User: How does a binder hold on to a helical surface where a small nonpolar patch of leucine, proline, valine and methionine lies among acidic side chains and lysines? The target is a DUF1330 domain-containing protein from Alphaproteobacteria, and the binder is an 82-residue minibinder.

Target: MGQRSLPAHGSRLTREENVTAYIIVEIDTKDEELMNEYRKHTPGLVSKFGGKFIVRGGHCTSLEGGWTPARVVVLEFPDRAKAERFYHSEEYKPVLAMRLKAGHSKAILIDGHDG

Starting binder: QPLNREAVYARFLTYLRAIFSYEGAGDIEGALRVADEAIAFLDRLERRVARARISGEDRRKDRRYVRALQELAEEIRAELLR

Predicted structure:
């Protein structure tokens, strides 16, 4: 009985269950004033959907491949469903429209690893 | 009296929420009506900025801010007409 931390066979989580999920956004700001207002409105919305900021514009160093994003945000959600509900929510849609006007960005949603 | 950006942003968001709510319900005419209301609000705001007793630098910044919102509202309206 030495593997008490492993889930039972056949109970492996699907990508729709209990695996943390992350929204990663690269942001190249073109309108700093508008982007500053946008940033004031996201903490409450992210928290409402169970998420949290784990990276929010921290210093970024390129290690390889010439990848030098200006600003990176990483949001953590308890599962993929909550991340999707946040991103597609009626509450976020107008806020997102403002970010997209304020700059160029790329965003992905990716499953975390619970191991 | 420079523009209160937080208040303007918050009010503009209420217009966007309403537009997208009408659009999501399939009520494009309602969405267009709210888009026109948002544009009218921003046009009034632009005129207030033009007449405000503020520095030239503050005026240029406030005008750029209002223009960015006008452009977004106009883009959204155009998309509704597609």
């Amino acid at each position: 009985m030495g593997q008490r931390s492993l889930p039972a066979h056949g109970s492996r989580l699907t990508r729709e269950e209990n695996v943390t999920a992350y929204i990663i956004v690269e942001i190249d700001t073109k309108d700093e004033e508008l982007m500053n207002e946008y940033r004031k409105h996201t903490p409450g919305l992210v928290s409402k959907f169970g998420g949290k900021f784990i990276v929010r514009g921290g210093h970024c160093t390129s290690l390889e491949g010439g990848w030098t994003p200006a600003r990176v945000v990483v949001l953590e959600f308890p599962d993929r469903a909550k991340a999707e509900r946040f991103y597609h929510s009626e509450e976020y849609k107008p806020v997102l429209a403002m970010r997209l006007k304020a700059g160029h960005s790329k965003a992905i949603l990716i499953d975390g690893h619970d191991g | 009296q420079p523009l209160n950006r937080e208040a303007v942003y918050a009010r503009f968001l209420t217009y966007l929420r309403a537009i997208f709510s009408y659009e999501g319900a399939g009520d494009i005419e309602g969405a267009l009506r709210v888009a026109d209301e948002a544009i009218a609000f921003l046009d009034r705001l632009e005129r207030r900025v033009a007449r405000a007793r503020i520095s030239g630098e503050d005026r240029r910044k406030d005008r750029r801010y209002v223009r960015a919102l006008q452009e977004l509202a106009e883009e959204i309206r155009a998309e509704l007409l597609r």

Expert: It has to cover the nonpolar patch while leaving nearby charges either paired or in water. The starting binder approaches with helices 1 and 3. All structures and binding outcomes here are computed predictions, with no experimental measurement behind them. Each design is built on and compared with the reference, the best binder so far.

User: What does L13V+Y65R+E71Y do?

Expert: Predicted affinity falls sharply. In the reference, binder L13 rests against target H41, P94 and V95, binder Y65 lies along target E33, L34 and E37, and binder E71 pairs with target K101. The variant cannot be placed reliably on the target, and no single substitution can be blamed.

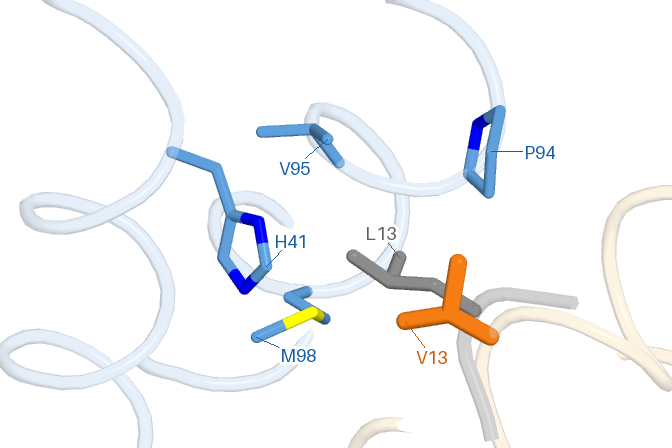
Binder L13V, with the old side chain in gray, the new one in orange, and target H41, P94, V95 and M98 in blue. In every panel, a dashed line is a polar contact in that particular model; the text follows the consensus of the predictions, so the two can differ.

User: And Y9I+R64N+A68S?

Expert: Predicted binding is stronger, so this becomes the reference. On binder helix 1, the smaller I9 keeps target E37, H41 and M98 but gives up L34 and Y38. On helix 3, S68 adds a hydroxyl that hydrogen bonds to target D31, while position 64 makes no lasting contact either way. Binder Y65 also gains a hydrogen bond to target E37. These bonds may outweigh some lost packing, but the substitutions share the credit.

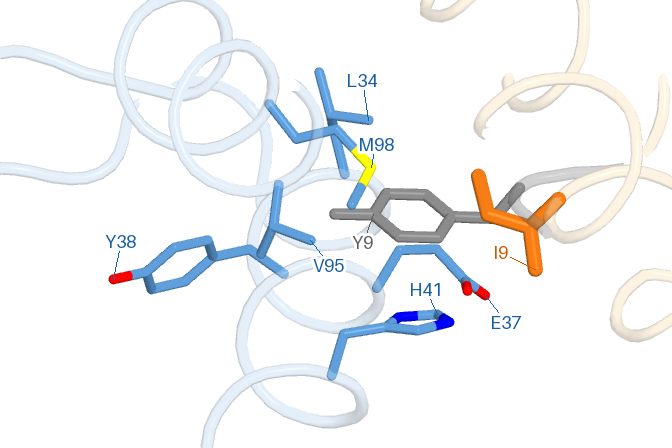
Binder Y9I beside target L34, E37, Y38, H41 and M98.

User: What about E75D?

Expert: Predicted affinity rises, and D75 is carried forward. This helix 3 residue keeps its salt bridge to target K101, though the shorter side chain no longer lies against the lysine. Aspartate may have less flexibility to lose on pairing, but the contacts alone do not explain the gain.

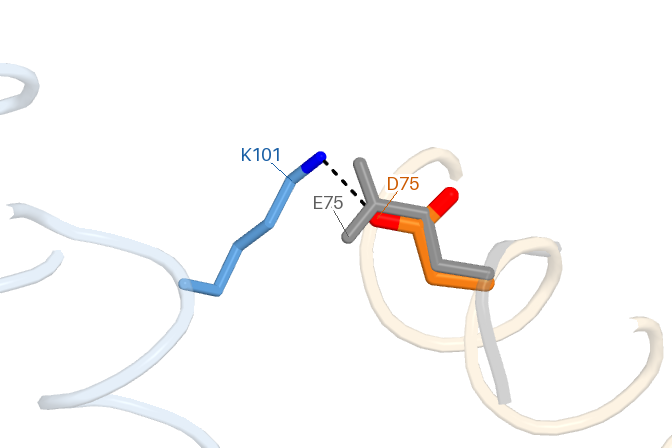
Binder E75D with target K101.

User: How does R5Y+I9N+L72Y fare?

Expert: It is much less likely to bind, by the model, and finds no dependable placement. The design removes the charge that pairs binder R5 with target E33, puts a polar amide where binder I9 meets target M98, and enlarges binder L72 next to target A97, M98 and K101. Any of these could contribute.

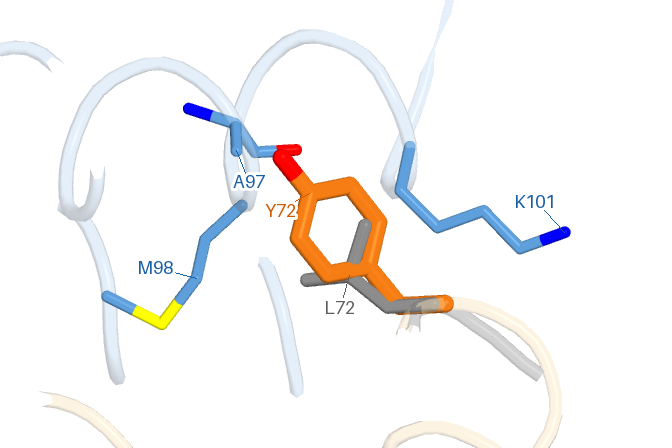
Binder L72Y, overlaid on the earlier design's pose, with target A97, M98 and K101.

User: What happens with L16V?

Expert: The predicted effect is strongly negative. Both leucine and valine touch target P94 from helix 1, so the contacts leave the drop unexplained. Valine is shorter and less favorable in a helix, which may loosen the fit.

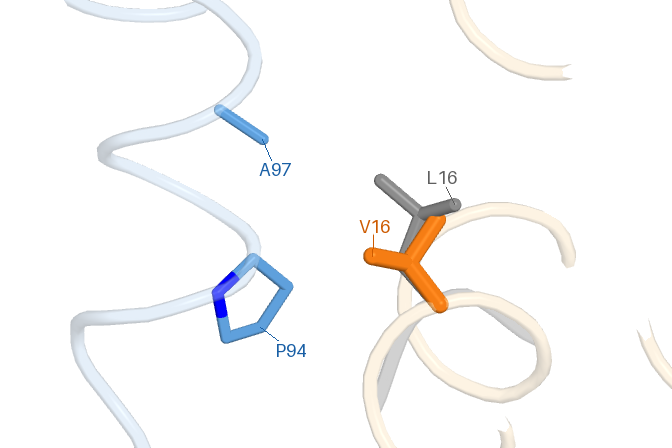
Binder L16V near target P94 and A97.

User: And F20E?

Expert: Predicted binding is far weaker. The ring of binder F20, on helix 1, covers target K93, P94 and A97, whereas the glutamate variant has no trustworthy bound arrangement. A carboxylate is probably a poor replacement against that largely hydrocarbon surface.

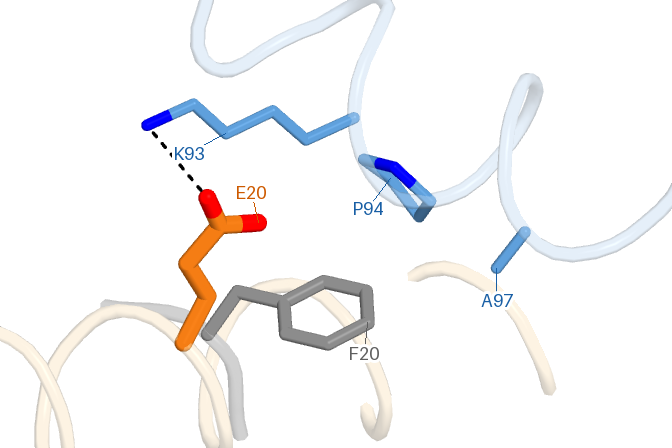
Binder F20E with target K93, P94 and A97.

User: What does S68Y do?

Expert: It is predicted to impair binding severely. Binder S68 hydrogen bonds to target D31, and with tyrosine the binder's position becomes uncertain. Tyrosine also has a hydroxyl, but carries it on a large ring that may not fit here.

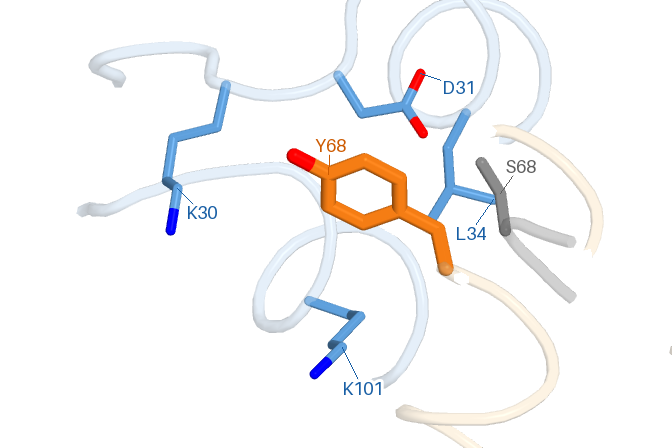
Binder S68Y among target K30, D31, L34 and K101.

User: What about E71A?

Expert: Predicted affinity is about the same, and the reference keeps E71. Alanine gives up a salt bridge from helix 3 to target K101. Binder D75 still pairs with that lysine and now also rests against it, which may compensate.

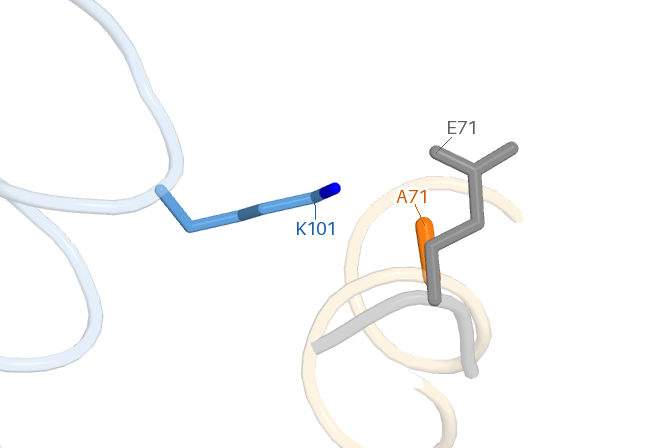
Binder E71A beside target K101.

User: How about P2S+E23S+L72F?

Expert: Predicted affinity falls. Binder position 2 sits in a loop with no stable target contact, S23 loses the salt bridge to target K93, and F72 meets the same residues as leucine did. The binder shifts, separating its I9 from target H41 and its L16 from target P94, and bringing its E6 near both target K40 and the like-charged E37. Either the lost charge or the larger ring could be responsible.

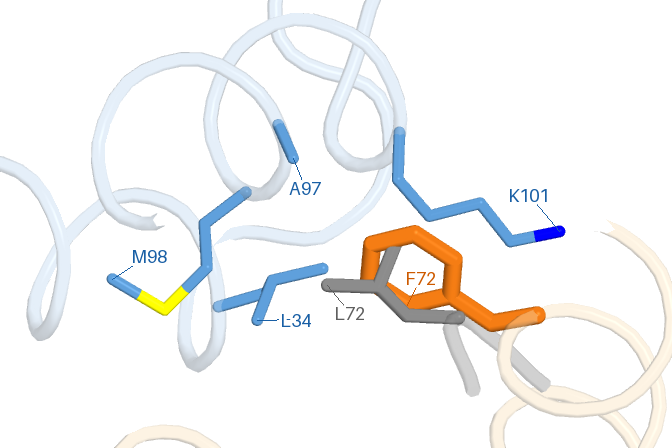
Binder L72F with target L34, A97, M98 and K101.

User: What happens with Y65K?

Expert: It is predicted to improve binding and joins the reference. Tyrosine hydrogen bonds to target E37, while lysine forms salt bridges with target D31 and E33. Binder I9 also trades target H41 for E33 and L34. A flexible, positive side chain seems well matched to this acidic edge of the site.

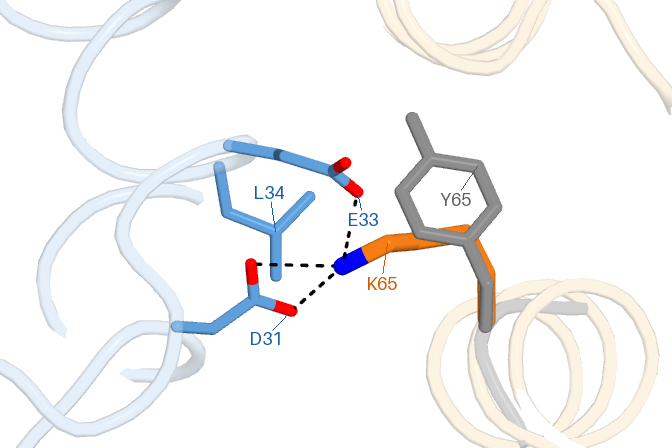
Binder Y65K, with the old binder overlaid on the new pose, beside target D31, E33 and L34.

User: And R17M+G24S+D75E?

Expert: The predicted effect is roughly neutral, so none is kept. Binder M17 retains contact with target P94 but loses arginine's hydrogen bond to target H41. Binder S24 settles against target E90, and binder F12 and L13 pick up target M98, so gains may offset the loss. Position 75 now has no persistent target contact with either acid.

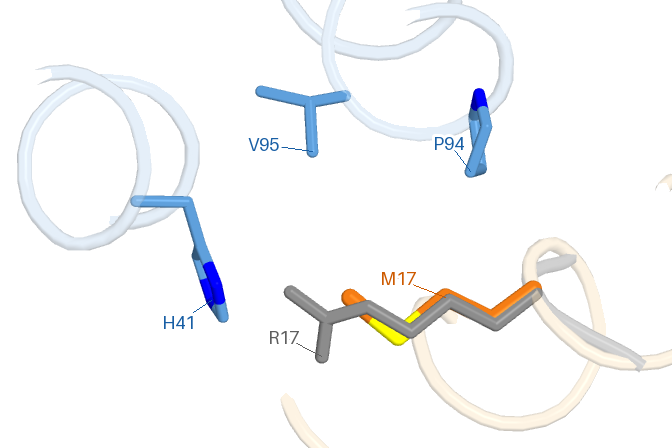
Binder R17M near target H41, P94 and V95.

User: What does S21H do?

Expert: Predicted binding is essentially unchanged, and S21 stays. On helix 1, serine only grazes target E90, while histidine hydrogen bonds to it. That bond may be worth little more than the bonds to water it replaces.

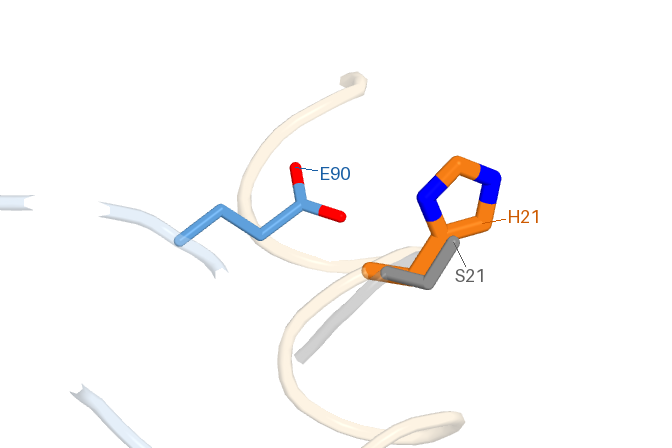
Binder S21H with target E90.

User: How does E71D fare?

Expert: Predicted affinity holds about level, leaving the reference as it is. The shorter acid only brushes target K101 and loses the salt bridge. Together with E71A, this suggests that the pairing is dispensable.

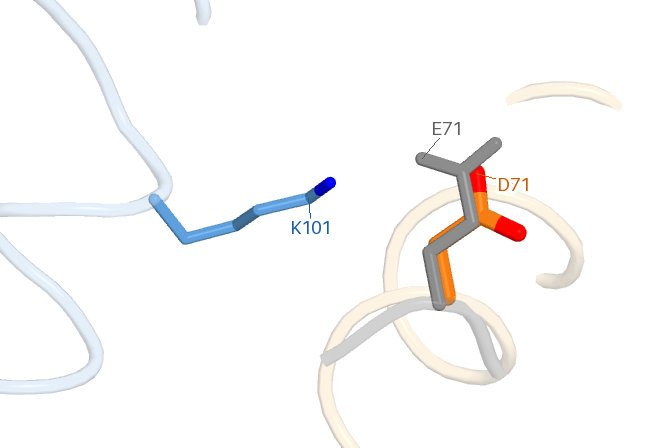
Binder E71D beside target K101.

User: What about F20W+S21Y+K65N?

Expert: Predicted affinity falls steeply. Binder W20 still covers target K93 and P94, and Y21 finds no regular partner. Binder N65 loses the salt bridges to target D31 and E33. That is a plausible cause, though this design cannot separate it from the added bulk on helix 1.

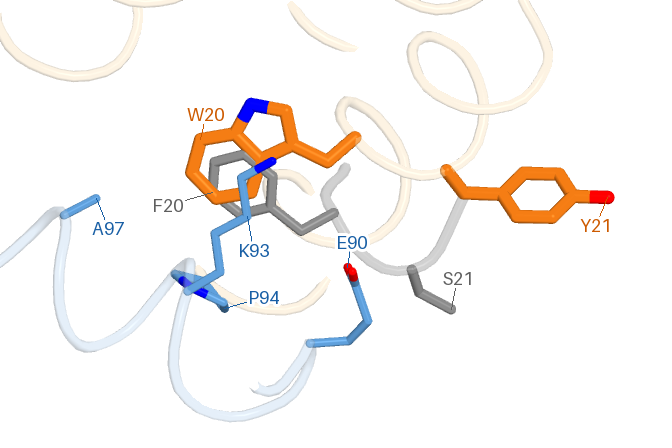
Binder F20W+S21Y with target E90, K93, P94 and A97.

User: And F20D?

Expert: Predicted binding is weaker. Binder D20 touches target P94 and forms a salt bridge with K93, but also sits near the target's negative E90. Repulsion and loss of the ring probably outweigh the new pairing, consistent with the result for glutamate here.

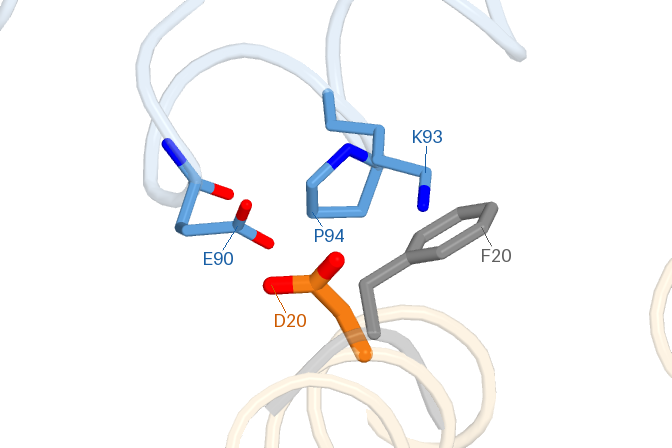
Binder F20D near target E90, K93 and P94.

User: What does K65N do alone?

Expert: The model makes it far less likely to bind. A hydrogen bond to target E33 replaces the salt bridges to D31 and E33, and binder I9 leaves target E33 and L34. A short, neutral amide apparently cannot stand in for lysine, so this substitution could be enough to explain F20W+S21Y+K65N.

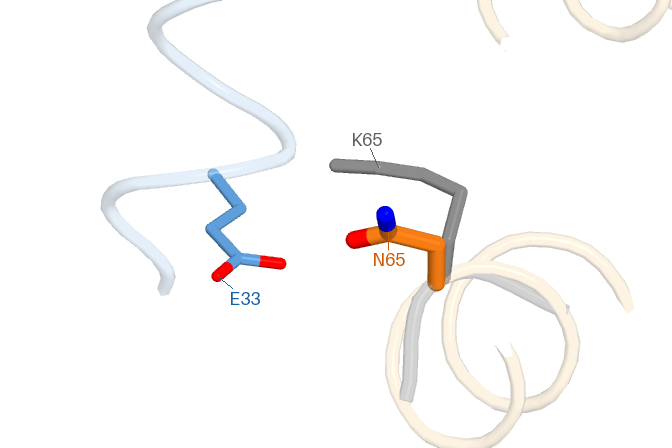
Binder K65N, with the old binder overlaid on the new pose, beside target E33.

User: How about L13V+S21K+K65H?

Expert: The predicted effect is very negative. Binder V13 touches target M98 instead of E37, H41 and P94, and binder K21 has no consistent contact. Binder H65 offers target E33 a hydrogen bond in place of lysine's salt bridges. Lost packing and lost charge pairing may both matter.

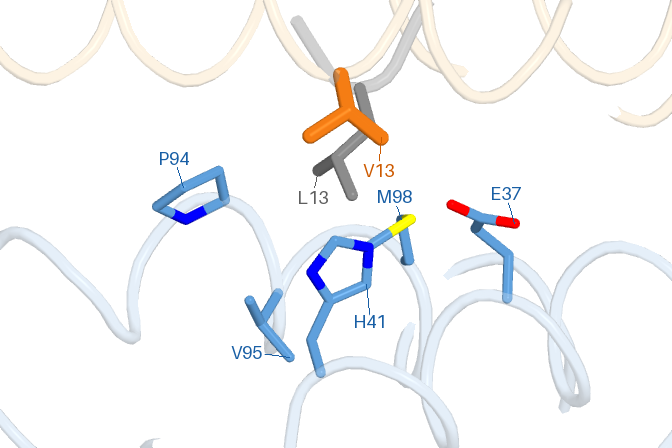
Binder L13V with target E37, H41, P94, V95 and M98.

User: Which design is best overall?

Expert: The one carrying Y9I+R64N+Y65K+A68S+E75D, whose predicted binding is far stronger than the starting binder's, with a confidently modelled interface.

Final binder: QPLNREAVIARFLTYLRAIFSYEGAGDIEGALRVADEAIAFLDRLERRVARARISGEDRRKDRNKVRSLQELAEDIRAELLR

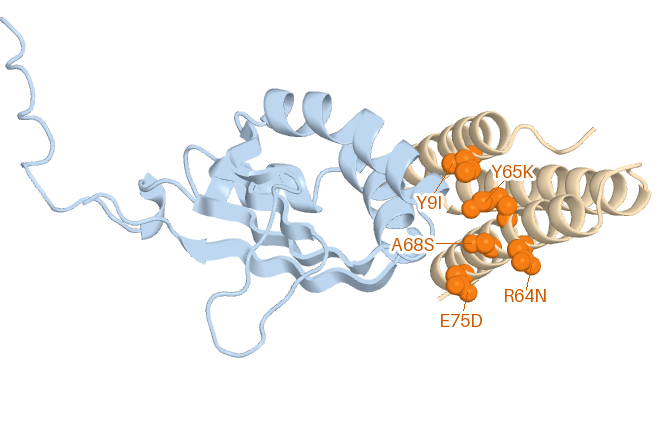
The final complex, with the target in pale blue, the binder in pale orange, and side chains that differ from the start as orange spheres.

User: What does this target want from a binder?

Expert: The predictions favor a nonpolar face on helix 1, with binder I9 against target L34 and E37, L13 against target H41 and P94, L16 over target P94 and M98, and F20 on target K93 and P94. Single substitutions support leucine at 16 and phenylalanine at 20. The evidence for I9 and L13, and for L72 against target K101, comes only from combined changes.

On helix 3, they favor lysine at 65 to pair with target D31 and E33, and a small residue such as serine at 68. Arginine at 65 appears only in a combination predicted to bind far more weakly, so it cannot be assumed equivalent. Aspartate at 75 is favored where it pairs with target K101, though that contact is absent from the final design. Binder R5 and E23 pair with target E33 and K93, but neither is tested alone.

The predictions argue against valine at 16, an acid at 20, asparagine at 65 and tyrosine at 68. They are largely indifferent to an extra hydrogen bond from 21 or a lost salt bridge from 71, so the worth of a polar contact seems to depend on where it sits.